Side-chain choices in a nanobody against adenosylmethionine decarboxylase

A helical proline, ringed by aromatic side chains from the nanobody, was the landmark of this site on adenosylmethionine decarboxylase, an enzyme of polyamine synthesis. Every verdict on binding here came from computational assessment of predicted structures, with nothing measured.

The target sequence was: MQGLHLIADLYQCECNPKFLLDRDVLESKCVQFCQDAGLTPLGAYFYQFTHDTGEQAGVTGTVVLAESHVAIHTWPETGAVTLDIYVCNFSRDNSDRARAVYDKLVAMLKPGQIQAQDIMRGELPLAAAA

The starting nanobody was: QWQLVESGGGLVQAGGSLRLSCTASGFTDSILWMGWYRQTAGNEREWVAFIFRAGLATYADSVKGRFTISRDNAKNTVYLQMNSLKPEDTAVYYCATYRNRGTRQVTYWGQGTPVTVSS

Here is the predicted structure of the unmutated complex.
């Protein structure tokens, strides 16, 4: 039941803005990176935000994996991205695959600053009560 | 009617500099993202640099540190200062902006201005 959850806030992304603006481009890259890492995409849903003028404003999306998911949200106007990558280690250890997806996304988005965490999921606290 | 008009292209020796301009006219709204692509014969257009209205600028790795994009919002004009030019920078340079048509991004292009960097 254990799994790795990579959570990252990317700031001042120094990439082509279309990677933050364009739903179809971002979806294609996220799915491709998951496949290339050896994860199993089952589906994806990416939504295109627009300004009142009809111009692209950002993207939010999720790739559904057999192993769990990738989620991403972009703010092109500030060059910011939030992402999370969660993989369950049910039948095999997927941690390196999740890190490969993370590395590909960071390489593509070229953040100037990153705040990231690794969180181990699926461990119940021993007899803990708040 | 939208119009993007580039200027400043030409022939320059390697190591030299050029400054490209692009003026947008015929729009009803502020233009949020403007920038530059370039194209060599037989290839797809390659992203060079873009700048947001508020000044956030991004650059392709191949030009970072040599090219500087800037913008005068009052004139709807974007500039590309190209320094330390290399023969590999030879291309037609296109001014571009991103527009949304429904759920799709559409890139709006200028006519292009040729840049030749001799060795």
């Amino acid at each position: 039941m254990q799994g790795l959850h990579l959570i990252a806030d990317l700031y001042q992304c120094e990439c082509n803005p279309k990677f933050l603006l364009d739903r179809d481009v971002l979806e294609s890259k996220c799915v491709q990176f998951c496949q290339d890492a050896g994860l199993t995409p089952l589906g994806a849903y990416f939504y295109q935000f627009t300004h009142d003028t009809g111009e692209q404003a950002g993207v939010t999306g999720t790739v559904v994996l057999a192993e769990s998911h990738v989620a991403i949200h972009t703010w092109p106007e500030t060059g910011a991205v939030t992402l999370d990558i969660y993989v369950c280690n049910f039948s095999r250890d997927n941690s390196d695959r999740a890190r490969a997806v993370y590395d590909k996304l960071v390489a593509m988005l070229k953040p100037g600053q990153i705040q990231a965490q690794d969180i181990m999921r699926g461990e119940l606290p021993l007899a803990a009560a708040a | 009617q939208w119009q993007l008009v580039e200027s400043g292209g030409g022939l320059v020796q390697a190591g030299g500099s050029l400054r490209l301009s692009c003026t947008a006219s015929g729009f009803t709204d502020s233009i949020l993202w403007m920038g530059w692509y370039r194209q060599t014969a037989g290839n797809e257009r390659e992203w060079v640099a873009f700048i947001f209205r508020a000044g956030l600028a991004t650059y392709a790795d191949s030009v970072k540190g040599r090219f500087t994009i800037s913008r005068d919002n009052a004139k709807n004009t974007v500039y590309l200062q190209m320094n330390s030019l290399k023969p590999e920078d030879t291309a037609v340079y296109y001014c571009a902006t991103y527009r949304n048509r429904g759920t799709r991004q559409v890139t709006y292009w200028g006519q292009g201005t040729p840049v030749t960097v001799s060795s």

Residues were numbered sequentially along each chain, without an antibody numbering scheme. The proline was target Pro17, surrounded by binder Trp33, Trp47, Phe50 and Tyr98. The binder's first and third variable loops, CDR1 and CDR3, also reached the target loop running from Phe49 to Ala57. Each variant was made from the template, meaning the best design up to that point.

The first variant changed phenylalanine 52 to serine in CDR2 and tyrosine 98 to tryptophan in CDR3, and it was predicted to bind far better. Ser52 gave up the phenylalanine's contact with target Glu77. Trp98 lost the tyrosine's hydrogen bond to target Asn16 but still covered Pro17, Lys18 and Leu21, and it added packing and a backbone hydrogen bond to Gln56. Binder Leu32 also engaged target Gln56 and Pro76, while some neighbouring contacts fell away. The larger ring may have helped reseat the loops, although neither mutation could be credited separately. Both entered the template.

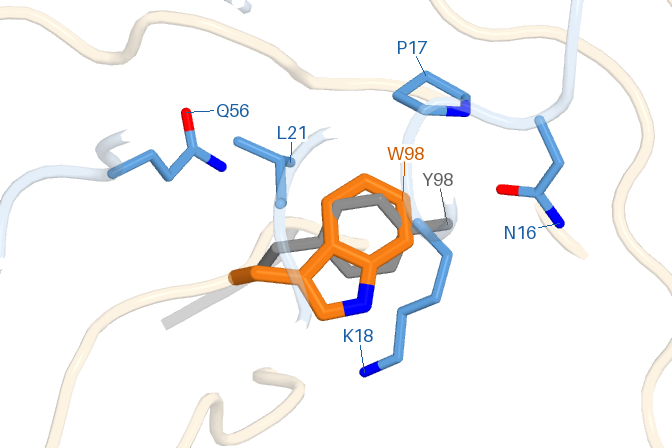
Tyrosine 98 to tryptophan, with the old side chain in gray, the new one in orange, and target Asn16, Pro17, Lys18, Leu21 and Gln56 in blue. Dashes in these pictures mark polar contacts in a single prediction; only those that persist from model to model count as bonds in the text.

Changing alanine 57 to threonine in CDR2 was predicted to weaken binding greatly. The alanine had made no consistent contact with the target, yet the variant could not be placed reliably on the site. The contacts did not explain this result.

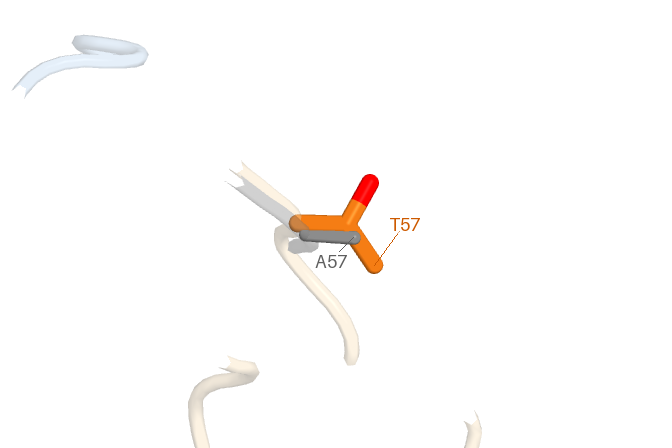
Alanine 57 to threonine, overlaid on the template's pose, with no target residue near enough to draw.

With phenylalanine 50 to tryptophan, also in CDR2, predicted affinity decreased sharply. Phe50 had rested against target Pro17, and the variant had no dependable binding geometry. Aromatic faces generally suit proline rings, but this space may have been too tight for the bulkier indole.

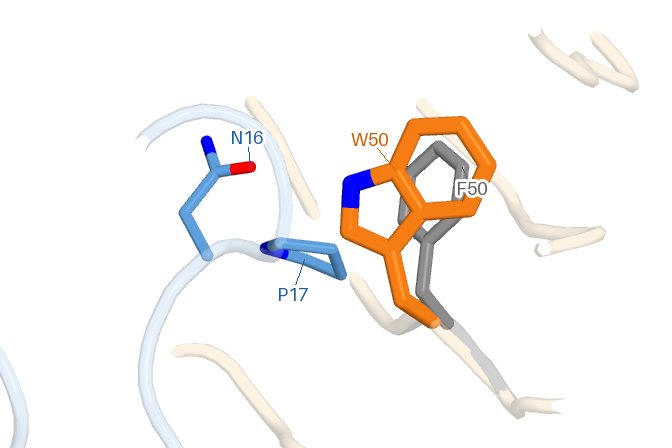
Phenylalanine 50 to tryptophan on the template's pose, beside target Asn16 and Pro17.

Mutating arginine 99 to valine in CDR3 made the modelled interface deteriorate severely. Arg99 had hydrogen-bonded to the backbone of target Thr53 and lain against Gly54. No convincing complex emerged with valine, whose short, nonpolar side chain could probably neither reach that exposed backbone nor bond to it.

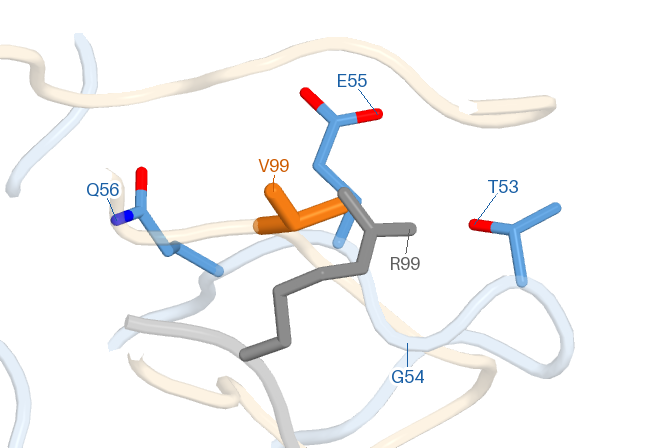
Arginine 99 to valine on the template's pose, with target Thr53, Gly54, Glu55 and Gln56.

Next door, the variant with asparagine 100 to aspartate was predicted to bind much worse. Asn100 had touched target Thr50 and Gly54, pairing its own backbone with that of the glycine. Aspartate left the binder's position uncertain. Because the shapes are so similar, the added charge or the lost amide was the likely cause.

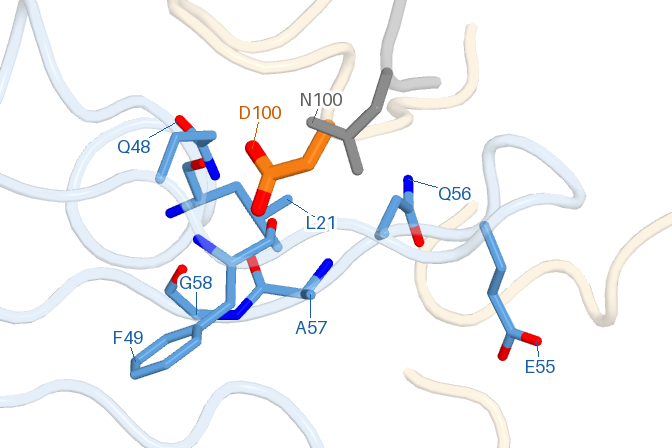
Asparagine 100 to aspartate on the template's pose, near target Leu21, Gln48, Glu55 and Gln56.

Asparagine 100 to arginine also brought a large decrease in predicted affinity. The fit against target Thr50 and Gly54 gave way to no clear arrangement. With both charges faring badly, the position seemed to need something other than electrostatic attraction, perhaps a compact, neutral side chain.

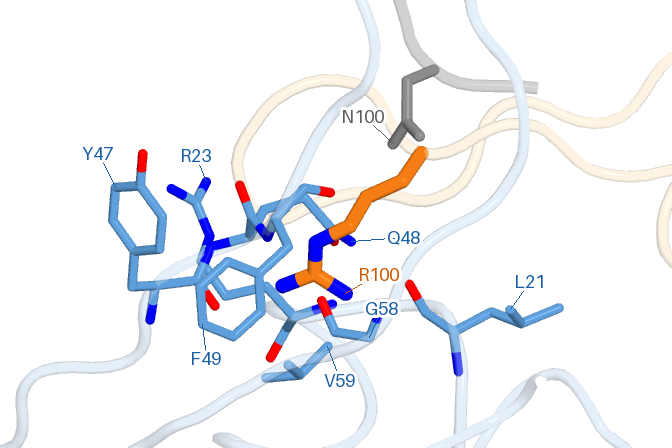
Asparagine 100 to arginine on the template's pose, near target Leu21, Arg23, Gln48 and Phe49.

Arginine 99 to glutamate and asparagine 100 to glutamine were made together and were predicted to weaken binding drastically. The original pair had held target Thr50, Thr53 and Gly54, whereas the new pair yielded no trustworthy placement. Glutamate could not donate arginine's hydrogen bond, and glutamine moved the amide one carbon further out, so either might have been responsible.

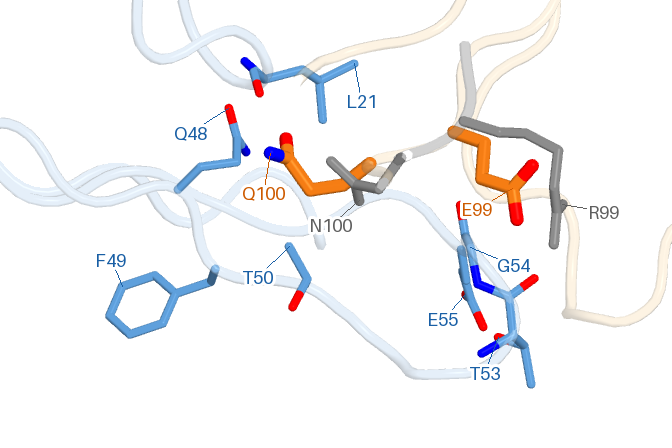
Arginine 99 to glutamate and asparagine 100 to glutamine on the template's pose, near target Thr50, Thr53, Gly54 and Glu55.

When aspartate 29 to glycine in CDR1 was combined with threonine 58 to methionine in CDR2, the modelled interface deteriorated greatly. Asp29 had hydrogen-bonded to target Thr53, though close to the like charge of Glu55. Thr58 had sat against target Glu14 and Cys15 and bonded to the cysteine's backbone. The variant's pose was unresolved, and this pairing alone could not distinguish a loosened CDR1 from an overlong methionine.

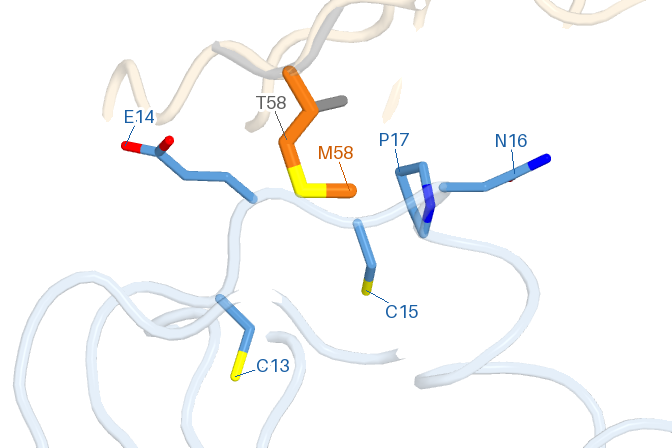
Threonine 58 to methionine on the template's pose, along target Cys13 to Pro17.

A variant carrying tryptophan 33 to alanine in CDR1 and arginine 99 to leucine was predicted to bind far worse. Trp33 had tied the site together, covering target Pro17 and Leu21, bonding to the backbone of Pro76, and bonding through its own backbone to Gln56. No reliable complex remained. Removing that ring was plausibly costly, but leucine also lacked the polar group that Arg99 had offered target Thr53.

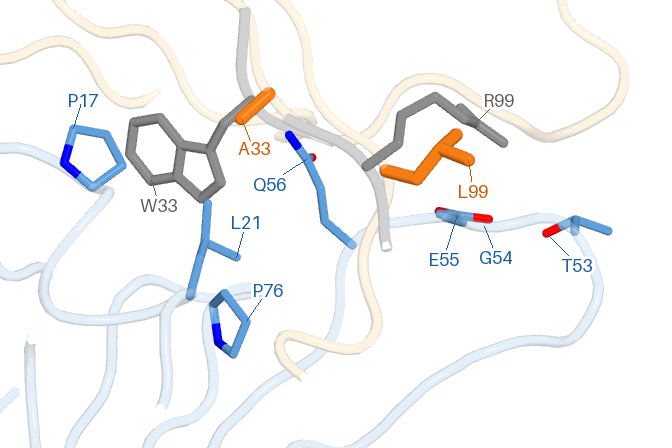
Tryptophan 33 to alanine and arginine 99 to leucine on the template's pose, with target Pro17, Leu21, Thr53, Gln56 and Pro76.

With tryptophan 33 to tyrosine and tryptophan 98 to tyrosine, predicted affinity decreased steeply. Both tryptophans had lain on target Pro17 and Leu21, and the tyrosines gave no well-defined docking. Aromatic character alone was apparently insufficient, and at least one position seemed to need the broader indole.

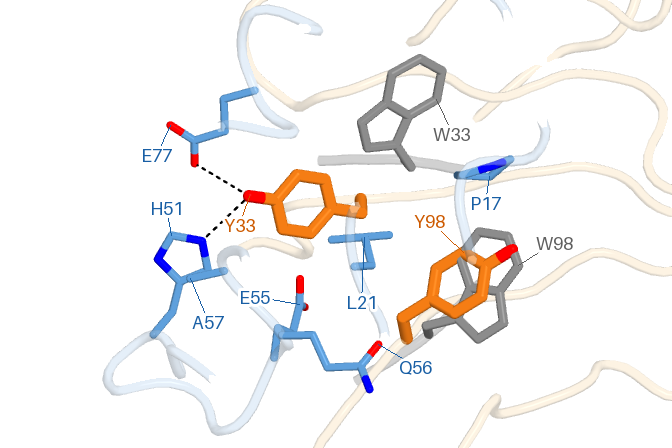
Tryptophan 33 to tyrosine and tryptophan 98 to tyrosine, with target Pro17, Leu21, His51, Gln56 and Glu77.

Leucine 32 to threonine in CDR1 was predicted to weaken binding substantially. Leu32 had nestled against target Gln56, Pro76 and Glu77, with its backbone bonded to Gln56. The variant found no secure position, perhaps because the shorter, more polar threonine could not span these two target loops.

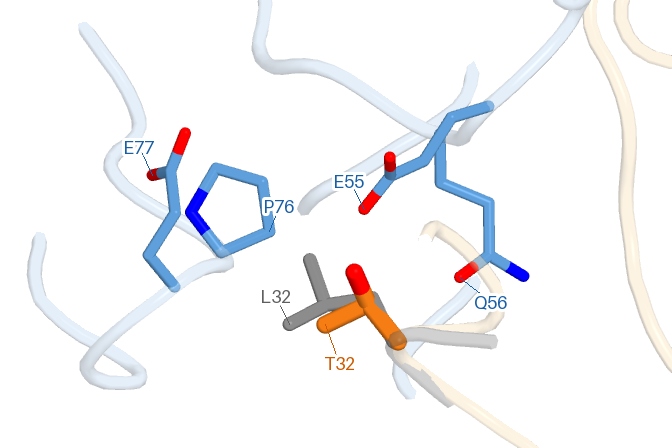
Leucine 32 to threonine on the template's pose, with target Glu55, Gln56, Pro76 and Glu77.

After leucine 56 to aspartate in CDR2, the modelled interface deteriorated badly. Leu56 had leaned on target Gln12, and the variant's model was too uncertain to assign new contacts. A short carboxylate probably offered less packing surface and was harder to withdraw from water.

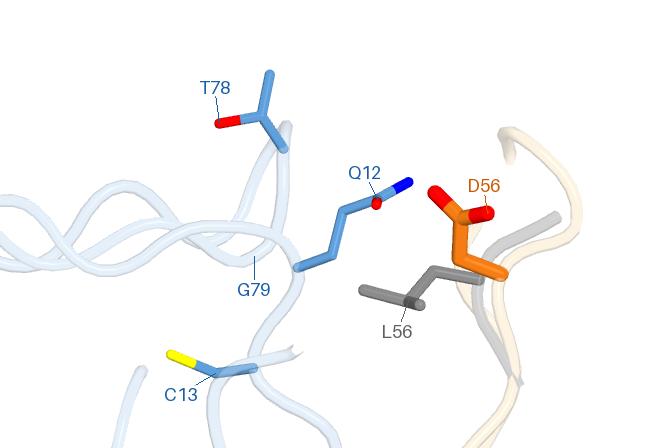
Leucine 56 to aspartate on the template's pose, with target Gln12, Cys13, Thr78 and Gly79.

Changing asparagine 100 to isoleucine gave a design predicted to bind much worse. No credible arrangement replaced the contacts with target Thr50 and Gly54. Being neutral and fairly compact was thus not enough, which suggested a role for asparagine's amide or its backbone preferences.

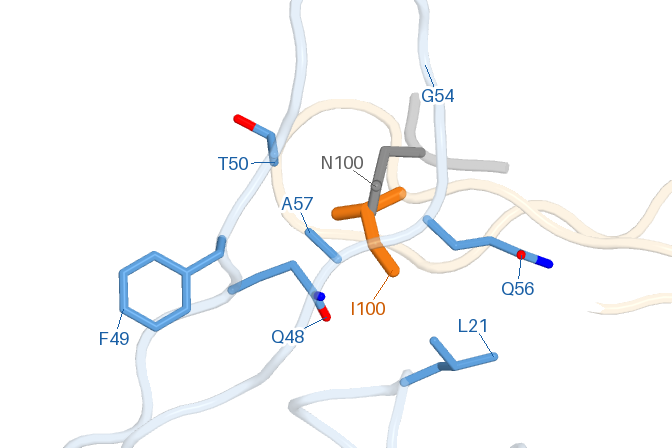
Asparagine 100 to isoleucine on the template's pose, near target Leu21, Thr50, Gly54 and Gln56.

Alanine 57 to threonine was then paired with threonine 58 to proline, and predicted affinity increased. Thr57, like the alanine, made no lasting target contact. Pro58 stayed against target Glu14 and Cys15 without threonine's hydrogen bond, and binder Gln105 lost touch with target Asp22, so the contacts did not account for the gain. Since Thr57 alone had fared so poorly, the proline appeared to make the difference, possibly by stiffening the backbone, although it was never tested without Thr57. Both mutations were carried forward.

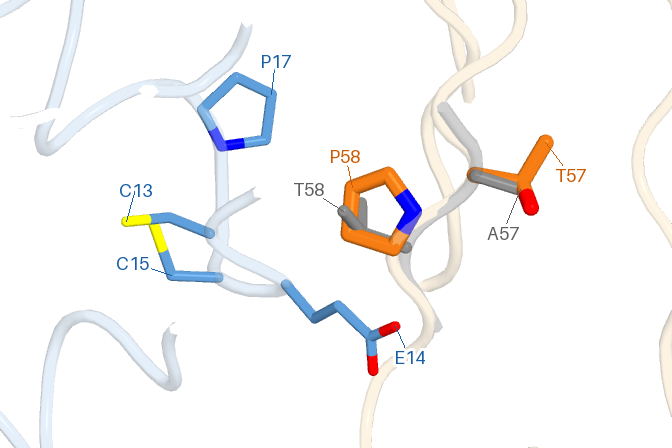
Alanine 57 to threonine and threonine 58 to proline, with target Cys13, Glu14, Cys15 and Pro17.

On this template, proline 58 to tryptophan with asparagine 100 to lysine was predicted to weaken binding severely. Pro58 had fitted against target Glu14 and Cys15, and binder Asn100 against target Thr50 and Gly54. The variant could not be positioned with any certainty. Tryptophan may have been too large, but the earlier losses at position 100 made lysine an equally good suspect.

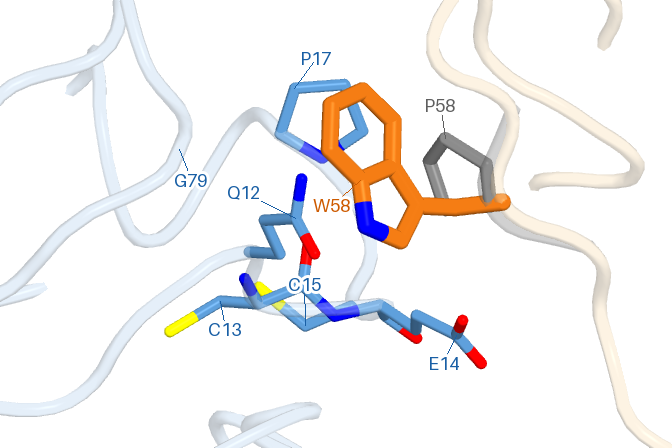
Proline 58 to tryptophan on the template's pose, near target Gln12, Glu14, Cys15 and Pro17.

Aspartate 29 to glycine was next made alone, and the modelled interface improved. In this template Asp29 no longer had a stable target partner, and Gly29 only grazed target Thr53. The gains lay elsewhere: binder Thr28 hydrogen-bonded to the backbone of target Thr53, binder Ser30 bonded to target Glu55, and binder Gln105 returned to target Asp22, although binder Trp98 stopped packing against target Gln56. Glycine may have let CDR1 settle while removing a negative charge near the glutamate. It joined the template. The result also cast suspicion on Met58 in the earlier pairing, though that template had been different.

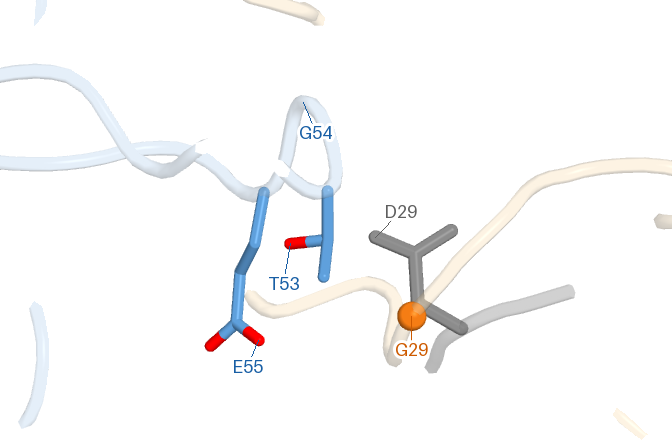
Aspartate 29 to glycine, with target Thr53, Gly54 and Glu55.

Combining proline 58 to tyrosine with asparagine 100 to glycine decreased predicted affinity by a wide margin. Pro58 had by now touched target Pro17 as well as Glu14 and Cys15, while binder Asn100 had kept its contact with target Thr50 and its backbone bond to Gly54. No dependable complex was obtained. Crowding by tyrosine and excess flexibility from glycine were both plausible causes.

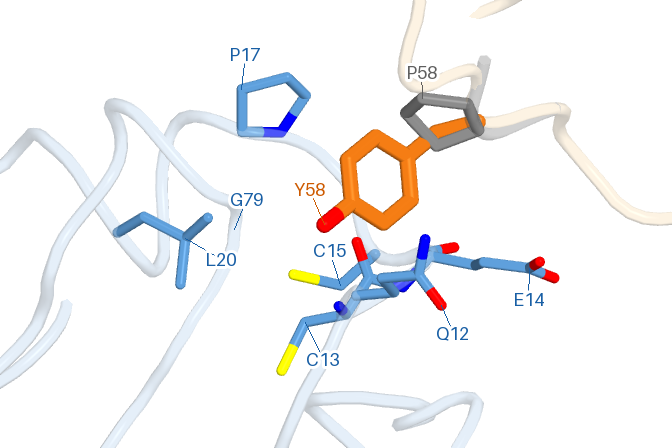
Proline 58 to tyrosine on the template's pose, near target Glu14, Cys15, Pro17 and Leu20.

With leucine 32 to glutamine, the nanobody was predicted to bind far worse. Gln32 kept the backbone hydrogen bond and packing with target Gln56 but lost Pro76 and Glu77, and the salt bridge from binder Arg53 to target Glu55 disappeared. Together with the threonine result, this suggested that leucine's nonpolar bulk mattered beyond the backbone bond. The template kept Leu32.

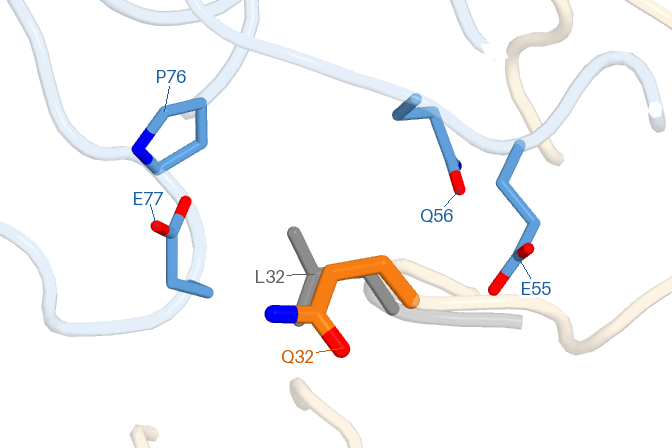
Leucine 32 to glutamine, with target Glu55, Gln56, Pro76 and Glu77.

The best design overall was the template carrying Gly29, Ser52, Thr57, Pro58 and Trp98. Its interface was modelled with confidence, and it was predicted to bind far better than the starting nanobody.

Its sequence was: QWQLVESGGGLVQAGGSLRLSCTASGFTGSILWMGWYRQTAGNEREWVAFISRAGLTPYADSVKGRFTISRDNAKNTVYLQMNSLKPEDTAVYYCATWRNRGTRQVTYWGQGTPVTVSS

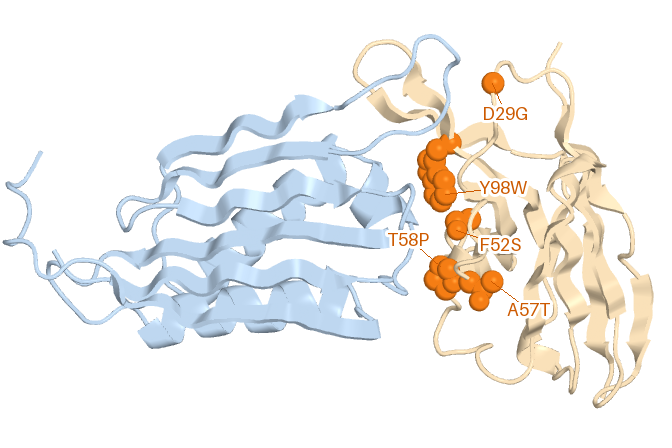
The whole final complex, with the target in pale blue, the binder in pale orange and the side chains that differ from the start as orange spheres.

Taken together, the predictions favored an aromatic core on the target's helical patch, with binder Trp33 and Trp98 over target Pro17 and Leu21 and the smaller ring of binder Phe50 against the proline. They also favored a nonpolar leucine at binder position 32, bridging target Gln56 and Pro76. The target loop from Thr53 to Gln56 was held largely by hydrogen bonds, from binder Thr28, Ser30, Thr97 and Arg99 and the backbones of Leu32, Trp33, Trp98 and Asn100. Salt bridges joined binder Arg53, Asp61, Lys64 and Arg104 to target Glu55, Lys110, Glu14 and Asp24, respectively, though those binder residues were never varied.

Elsewhere on the binder, the predictions favored glycine at 29, leucine at 56, proline at 58 alongside threonine at 57, a long hydrogen-bond donor at 99, and asparagine over every alternative tried at 100. They argued against polar replacements at 32, a larger ring at 50, an acid at 56 and threonine at 57 without the neighbouring proline. On the less direct evidence of paired mutations, they also argued against bulky side chains at 58 and against shrinking the tryptophans at 33 and 98.